The starting design is a 123-residue nanobody (VHH) directed at a leucyl aminopeptidase from Hyphomicrobiales, of which the target sequence may be a single domain. Nothing here has been measured: all structures and effects on binding are a model's predictions.

Target: MAESILPQRQTPKLIVVAAFDRDEEGSLQAVYGPAEQQSEERAIRTAKALAGKHAGAIAWSREANPSIGEYGEPKTLFIGGDVPDME

Starting design: EVQLVESGGGLVQPGGSLRLSCAASGFILSIFDMSWVRQAPGKGLEWIGRITLLGTTYYNPSLESLVTISRDNSKNTLYLQMNSLRAEDTATYYCARDGWGGGLGGGDTPAYWGQGTTVTVSS

The predicted pose of the binder on its target:
Amino acid sequence: MAESILPQRQTPKLIVVAAFDRDEEGSLQAVYGPAEQQSEERAIRTAKALAGKHAGAIAWSREANPSIGEYGEPKTLFIGGDVPDME
Amino acid sequence: EVQLVESGGGLVQPGGSLRLSCAASGFILSIFDMSWVRQAPGKGLEWIGRITLLGTTYYNPSLESLVTISRDNSKNTLYLQMNSLRAEDTATYYCARDGWGGGLGGGDTPAYWGQGTTVTVSS
Repeated sequence: MAESILPQRQTPKLIVVAAFDRDEEGSLQAVYGPAEQQSEERAIRTAKALAGKHAGAIAWSREANPSIGEYGEPKTLFIGGDVPDME
Repeated sequence: EVQLVESGGGLVQPGGSLRLSCAASGFILSIFDMSWVRQAPGKGLEWIGRITLLGTTYYNPSLESLVTISRDNSKNTLYLQMNSLRAEDTATYYCARDGWGGGLGGGDTPAYWGQGTTVTVSS
């Protein structure tokens, strides 16, 4: 795809993946991301792969207005394994 | 078990600088947007700014030249640097975990915020 690598204004979503492992005390720590993804489908595939390698992984998205930092309700795309409470 | 504890407040002279800290526990700070807000005595809440989970910062335009938000994810800690303080900056300062419905511009008061740390700017 010859699209610009700059942030895309026509895509008003923030799509993110993170993965977690437990430390020596049993607490979850972020070991991947949070990292922005180009699409929801890609985020789901990435989170599924990470869930197979780590204690847990999650992909989510939300509507975004990055110019003023306002975001809409999150939509969980995928949860696998042990993830922190997001609420 | 989610807890936010602000510190670093105190008495400072006009023109001075101060760095506030917000220690987070019970959640991983780096996967949430975080905000600073303040409340001057007898006044409503005033939004200072936000840092997103990707590290991008947004500021109240009236405060942008005076404040800087940063974080240290390895310490699960959020910071607010304030410069050129004036008497009208006297307030209780709170850090907050933004709700999923957006920041202060998106409506509701955050579900999680600290007890606050008081900054008094006075000669």

Numbering is sequential along each chain, with no antibody scheme applied. In the binder's CDR1, Ile28, Ile31 and Phe32 cover a largely nonpolar patch that includes target Phe20, Pro34, Pro84 and Met86, while binder Asp33 pairs with target Arg62. In CDR2, Leu53 and Leu54 lie against target Val16 and Leu14 respectively, and binder Arg50, Thr52 and Tyr58 meet the target stretch from Pro66 to Tyr71. CDR3 sets Trp100 among target Trp60, Pro74 and Met86, and its Tyr112 reaches the last target residue, Glu87. This nanobody is the first working design.

## Trial 1: R97V + W100Y

R97V + W100Y is likely a major setback for predicted binding. Binder Arg97 only grazes target Met86 and Glu87, whereas binder Trp100 rests against target Trp60, Pro74 and Met86 and hydrogen-bonds to the Met86 backbone. The variant cannot be placed reliably on the target. Losing the broad indole ring is a plausible cause, but the two mutations are not separated, and both are dropped.

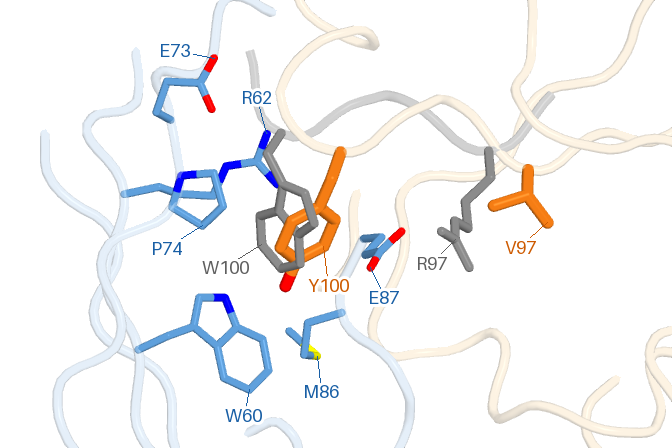
R97V + W100Y near target Trp60, Pro74, Met86 and Glu87, with old side chains gray, new ones orange and target residues blue. Dashes in these pictures mark polar contacts in a single prediction; only those that persist from model to model count as bonds in the text.

## Trial 2: D33W

When you put D33W into the binder, predicted affinity falls steeply. Binder Asp33 forms a salt bridge with target Arg62 and lies against target Tyr71; with tryptophan, no dependable pose emerges. The bulky ring may not fit a space that suits a short, polar side chain. Aspartate stays.

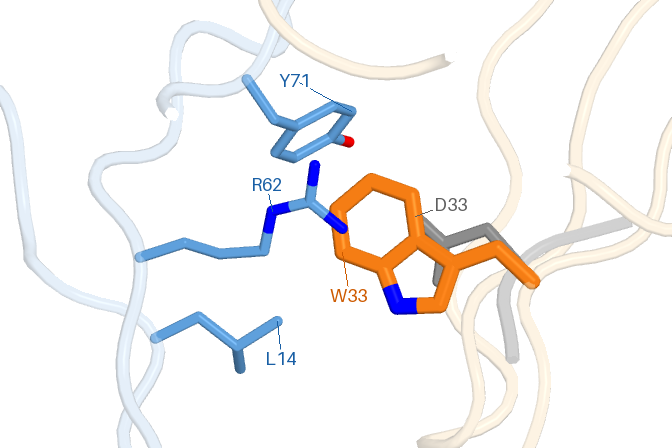
D33W beside target Leu14, Arg62 and Tyr71.

## Trial 3: S30G

The computed effect of S30G is about neutral for binding. Binder Ser30 brushes target Ala30 and Pro34, and glycine keeps only the light touch on Pro34. Binder Ile31 gains contact with target Pro84, while binder Arg50 stops packing against target Gly69. The serine side chain seems to contribute little, and the working design is unchanged.

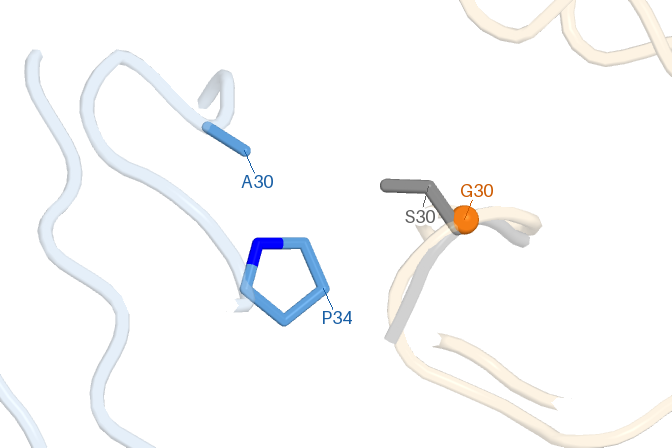
S30G near target Ala30 and Pro34.

## Trial 4: D33E

What D33E produces in the model is essentially unaltered binding. The longer acid gives up the salt bridge to target Arg62, but still lies against target Tyr71 and now hydrogen-bonds to it. Binder Arg50 moves its hydrogen bond from the backbone of target Gly69 to that of Pro66. The salt bridge thus appears replaceable, though the mutation is not adopted.

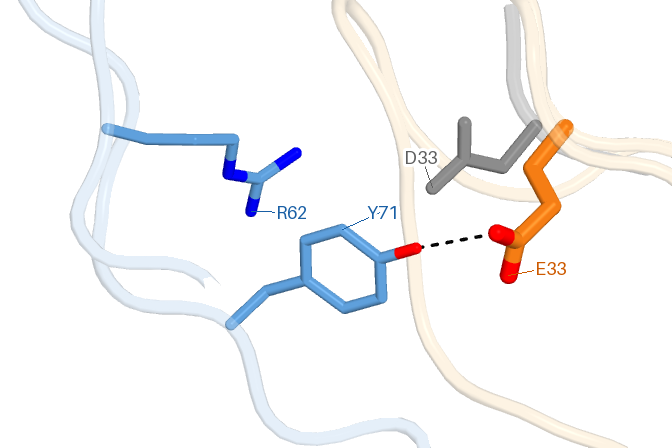
D33E with target Arg62 and Tyr71.

## Trial 5: F32T

One would expect the F32T variant to bind more weakly than the working design. Binder Phe32 leans on target Met86, a common pairing of aromatic ring and sulfur-bearing side chain. Small, polar threonine may be a poorer neighbor for methionine, but the variant's pose is too uncertain to show this. The mutation is discarded.

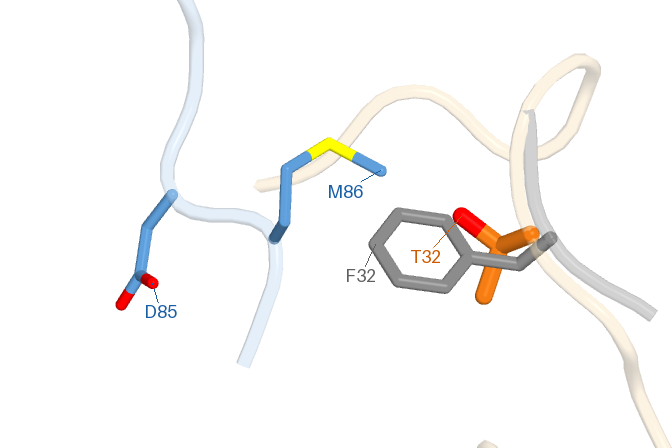
F32T beside target Asp85 and Met86.

## Trial 6: I31Y + R50Q

When I31Y + R50Q is introduced, modelled binding declines sharply. Binder Ile31 sits among target Phe20, Pro34 and Met86, and binder Arg50 hydrogen-bonds to the backbone of target Gly69. The new residues have no trustworthy placement. Tyrosine could be too large or polar for the isoleucine's niche, although R50Q may share the blame. Neither is kept.

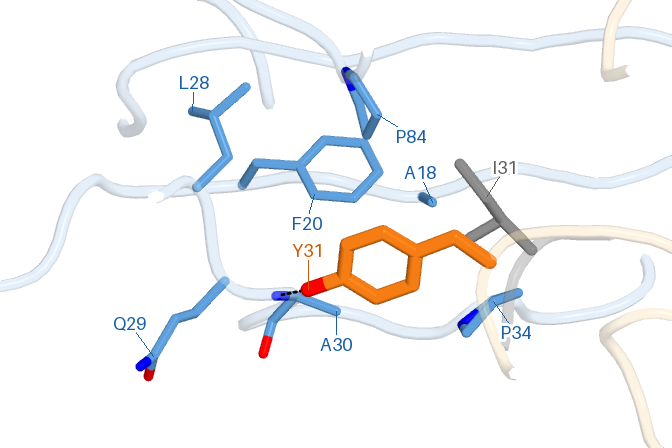
I31Y among target residues including Phe20, Leu28, Pro34 and Pro84.

## Trial 7: G107L

G107L is likely a wash for predicted binding. Neither glycine nor leucine makes lasting contact with the target from this CDR3 position, so the added nonpolar surface presumably finds no partner. The working design keeps glycine.

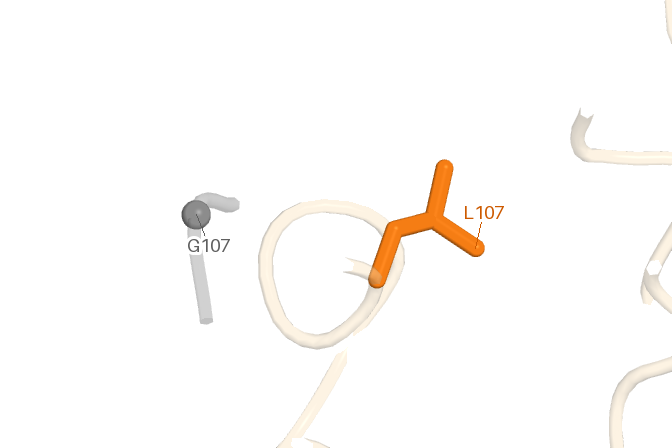
G107L, with the old binder laid onto the new pose and no target residue close enough to draw.

## Trial 8: D98Q

Put D98Q into the binder and its computed affinity rises. Neither side chain holds a steady contact with the target. Elsewhere, binder Arg50 leaves target Gly69 and hydrogen-bonds to target Tyr71. These contacts do not clearly explain the gain; removing a negative charge may alter how CDR3 settles. D98Q enters the working design.

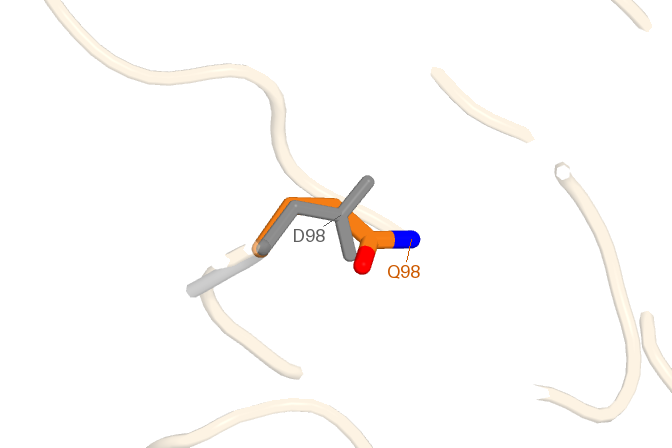
D98Q, with no target residue near enough to be shown.

## Trial 9: F32V

The predicted effect of F32V is roughly neutral. Valine loses the ring's contact with target Met86. Binder Asp33 also loses its salt bridge to target Arg62, and binder Leu53 its contact with target Trp60. In possible compensation, binder Thr52 meets target Pro66 and binder Gln98 meets target Tyr71. With Gln98 present, a ring at binder position 32 appears dispensable, but valine is not carried forward.

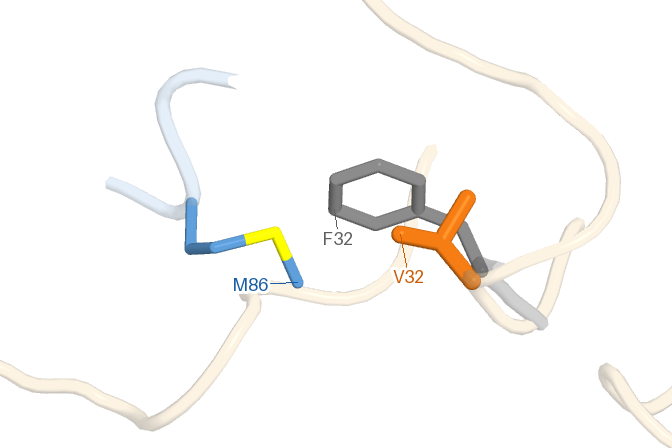
F32V next to target Met86.

## Trial 10: R50M

What R50M produces is much the same modelled binding. Binder Arg50 both rests against target Tyr71 and hydrogen-bonds to it; methionine keeps only the packing. Binder Arg97 meanwhile gains a hydrogen bond to the backbone of target Glu87. A long, flexible side chain seems sufficient here even without a charge. Arginine remains in the working design.

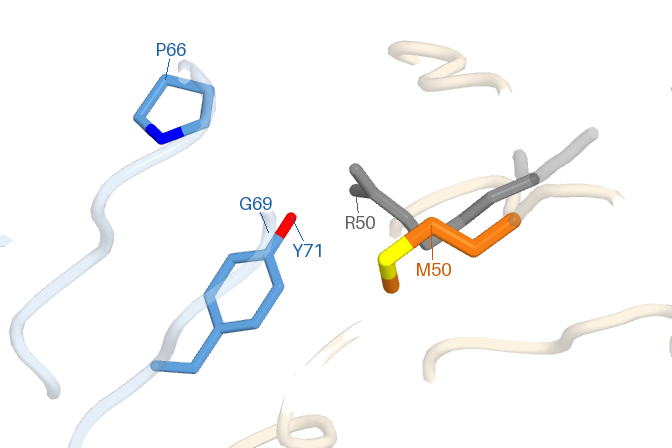
R50M near target Pro66, Gly69 and Tyr71.

## Trial 11: L53F

One would expect the L53F variant to bind far more weakly than the working design. Binder Leu53 nestles among target Val16, Pro34 and Trp60, while the phenylalanine variant finds no convincing pose. Both side chains are hydrophobic, so the larger, flat ring probably fails on shape. It is not retained.

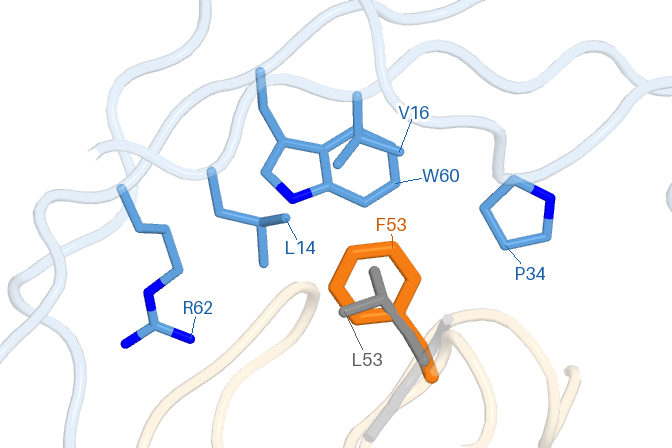
L53F with target Leu14, Val16, Pro34, Trp60 and Arg62.

## Trial 12: L53P

When L53P is introduced, predicted binding declines greatly. Proline still meets target Pro34 and Trp60 but misses Val16, which binder Leu54 now contacts. Binder Ile31 trades target Pro34 for Trp60 and Pro84, and the backbone of binder Trp100 loses a hydrogen bond that the working design makes to target Arg62. Proline's short reach and constrained backbone may unsettle the whole fit. Leucine stays.

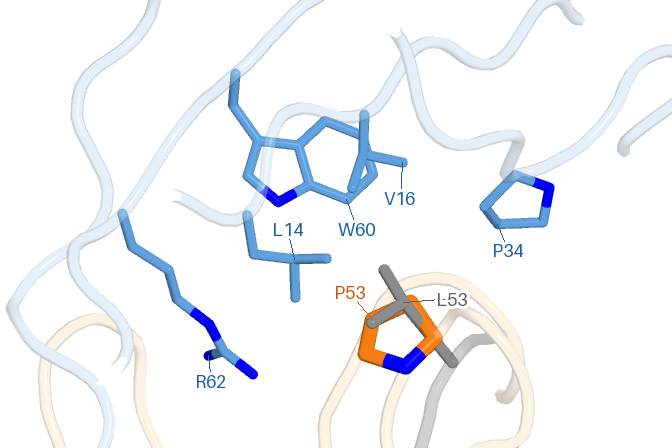
L53P with target Leu14, Val16, Pro34, Trp60 and Arg62.

## Trial 13: L54T

L54T is likely a large setback for computed affinity. Binder Leu54 lies across target Leu14 and Glu36, whereas threonine only skims Leu14. The hydrogen bond from the backbone of binder Trp100 to target Arg62 disappears again. A shorter, more polar side chain apparently cannot cover this patch, and the mutation is dropped.

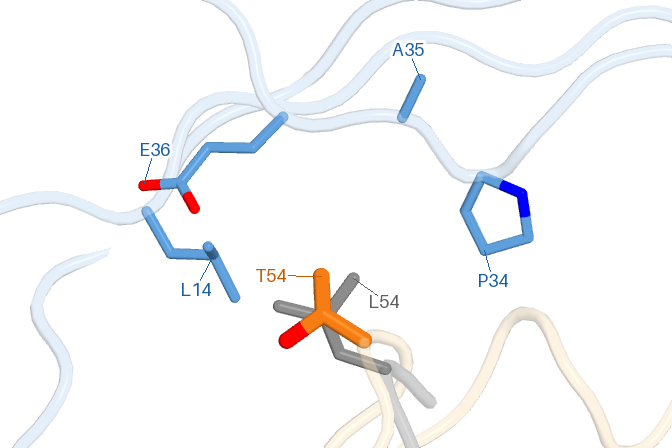
L54T near target Leu14, Pro34, Ala35 and Glu36.

## Trial 14: F32Y + G99R

When you put F32Y + G99R into the binder, predicted affinity rises. Binder Tyr32 hydrogen-bonds to the backbone of target Met86, replacing phenylalanine's packing there. Binder Arg99, like the glycine before it, only grazes target Arg62. Binder Thr52 gains contact with target Pro66, and binder Arg50 loses its hydrogen bond to target Tyr71. The new hydroxyl could help, as could a CDR3 stiffened by the loss of a glycine, but neither is isolated. Both mutations join the working design.

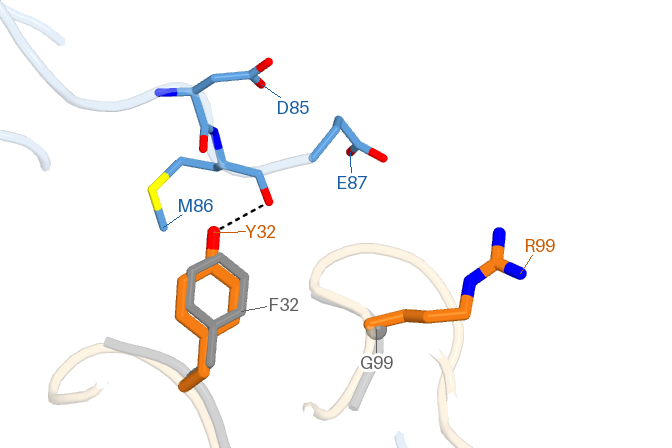
F32Y + G99R with target Asp85, Met86 and Glu87.

## Trial 15: W100F

The modelled effect of W100F is strongly unfavorable for binding. Phenylalanine keeps contact with target Trp60 and Met86 but loses target Pro74 and the backbone hydrogen bond to target Arg62. Binder Ile28 also parts from target Leu28, and binder Tyr32 loses its bond to target Met86. The smaller ring seems unable to span this site, which supports the suspicion about tryptophan in trial 1. Binder Trp100 stays.

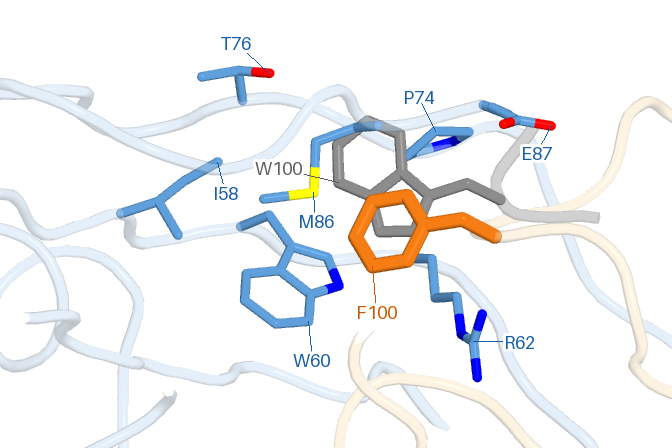
W100F among target residues including Trp60, Arg62, Pro74 and Met86.

## Trial 16: G103Y

What G103Y produces is weaker predicted binding. Binder Gly103 lightly touches target Tyr71, and tyrosine adds only a glancing contact with target Gly69. Meanwhile binder Tyr32 loses its bond to target Met86, and binder Asp33 and Thr52 stop packing against target Tyr71 and Pro66 respectively. The ring may displace its neighbors while offering little in return, so glycine is kept.

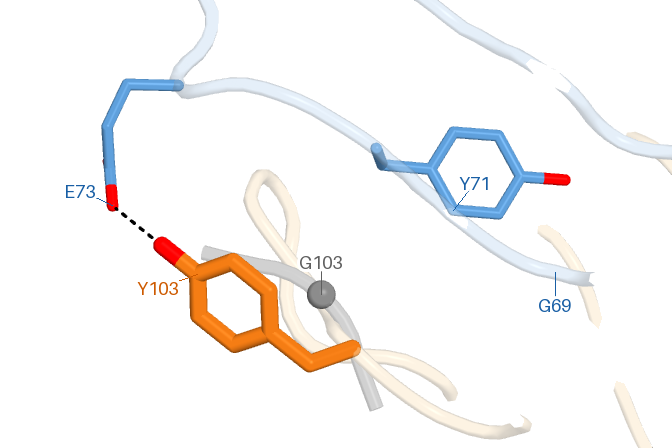
G103Y near target Gly69, Tyr71 and Glu73.

## Trial 17: Y32H

One would expect the Y32H variant to bind more tightly than the working design. Histidine gives up tyrosine's hydrogen bond to the backbone of target Met86 and rests against that residue instead. Binder Arg50 gains contact with target Pro66, and the backbones of binder Arg99 and Gly102 form hydrogen bonds to target Arg62 and Glu73 respectively. The smaller ring may let CDR3 seat more closely. Y32H is adopted.

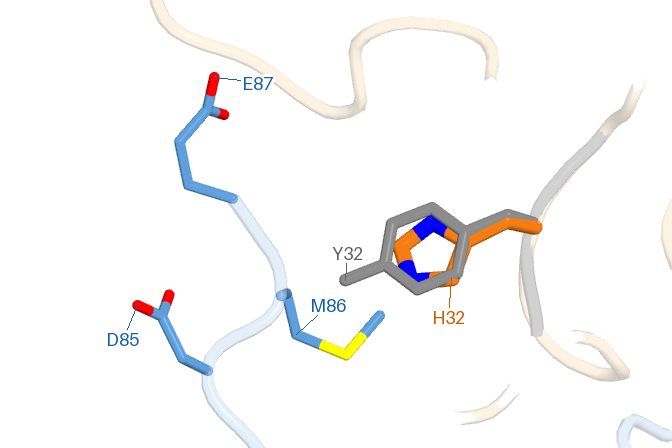
Y32H beside target Asp85, Met86 and Glu87.

## The resulting design

The best design overall carries F32H + D98Q + G99R relative to the start. Its predicted binding is far better, and its interface is modelled with confidence.

Final design: EVQLVESGGGLVQPGGSLRLSCAASGFILSIHDMSWVRQAPGKGLEWIGRITLLGTTYYNPSLESLVTISRDNSKNTLYLQMNSLRAEDTATYYCARQRWGGGLGGGDTPAYWGQGTTVTVSS

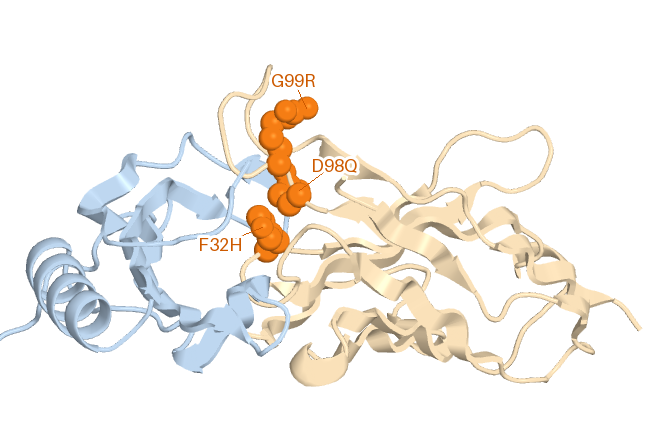
The whole final complex, with the target pale blue, the binder pale orange and the side chains of F32H + D98Q + G99R as orange spheres.

## What this target wants

The predictions favor closely fitted hydrophobic side chains at three binder positions: tryptophan at 100 for target Trp60, Pro74 and Met86; leucine at 53 for target Val16 and Pro34; and leucine at 54 beside target Glu36. Binder Ile28 and Ile31 cover target Phe20 and are reasonable to keep, though neither is varied alone.

Around that core, the predictions favor histidine at binder position 32 against target Met86, and glutamine at 98, which ends up against target Tyr71. Binder Arg99 belongs to the favored combination, but it bonds through its backbone and its own contribution is unresolved. There is some latitude elsewhere in the binder: either acid serves at 33, methionine can replace arginine at 50, and the mutations tried at 30 and 107 matter little.

In the binder, the predictions argue against a smaller ring at 100, phenylalanine or proline at 53, threonine at 32 or 54, and bulky aromatics at 33 or 103.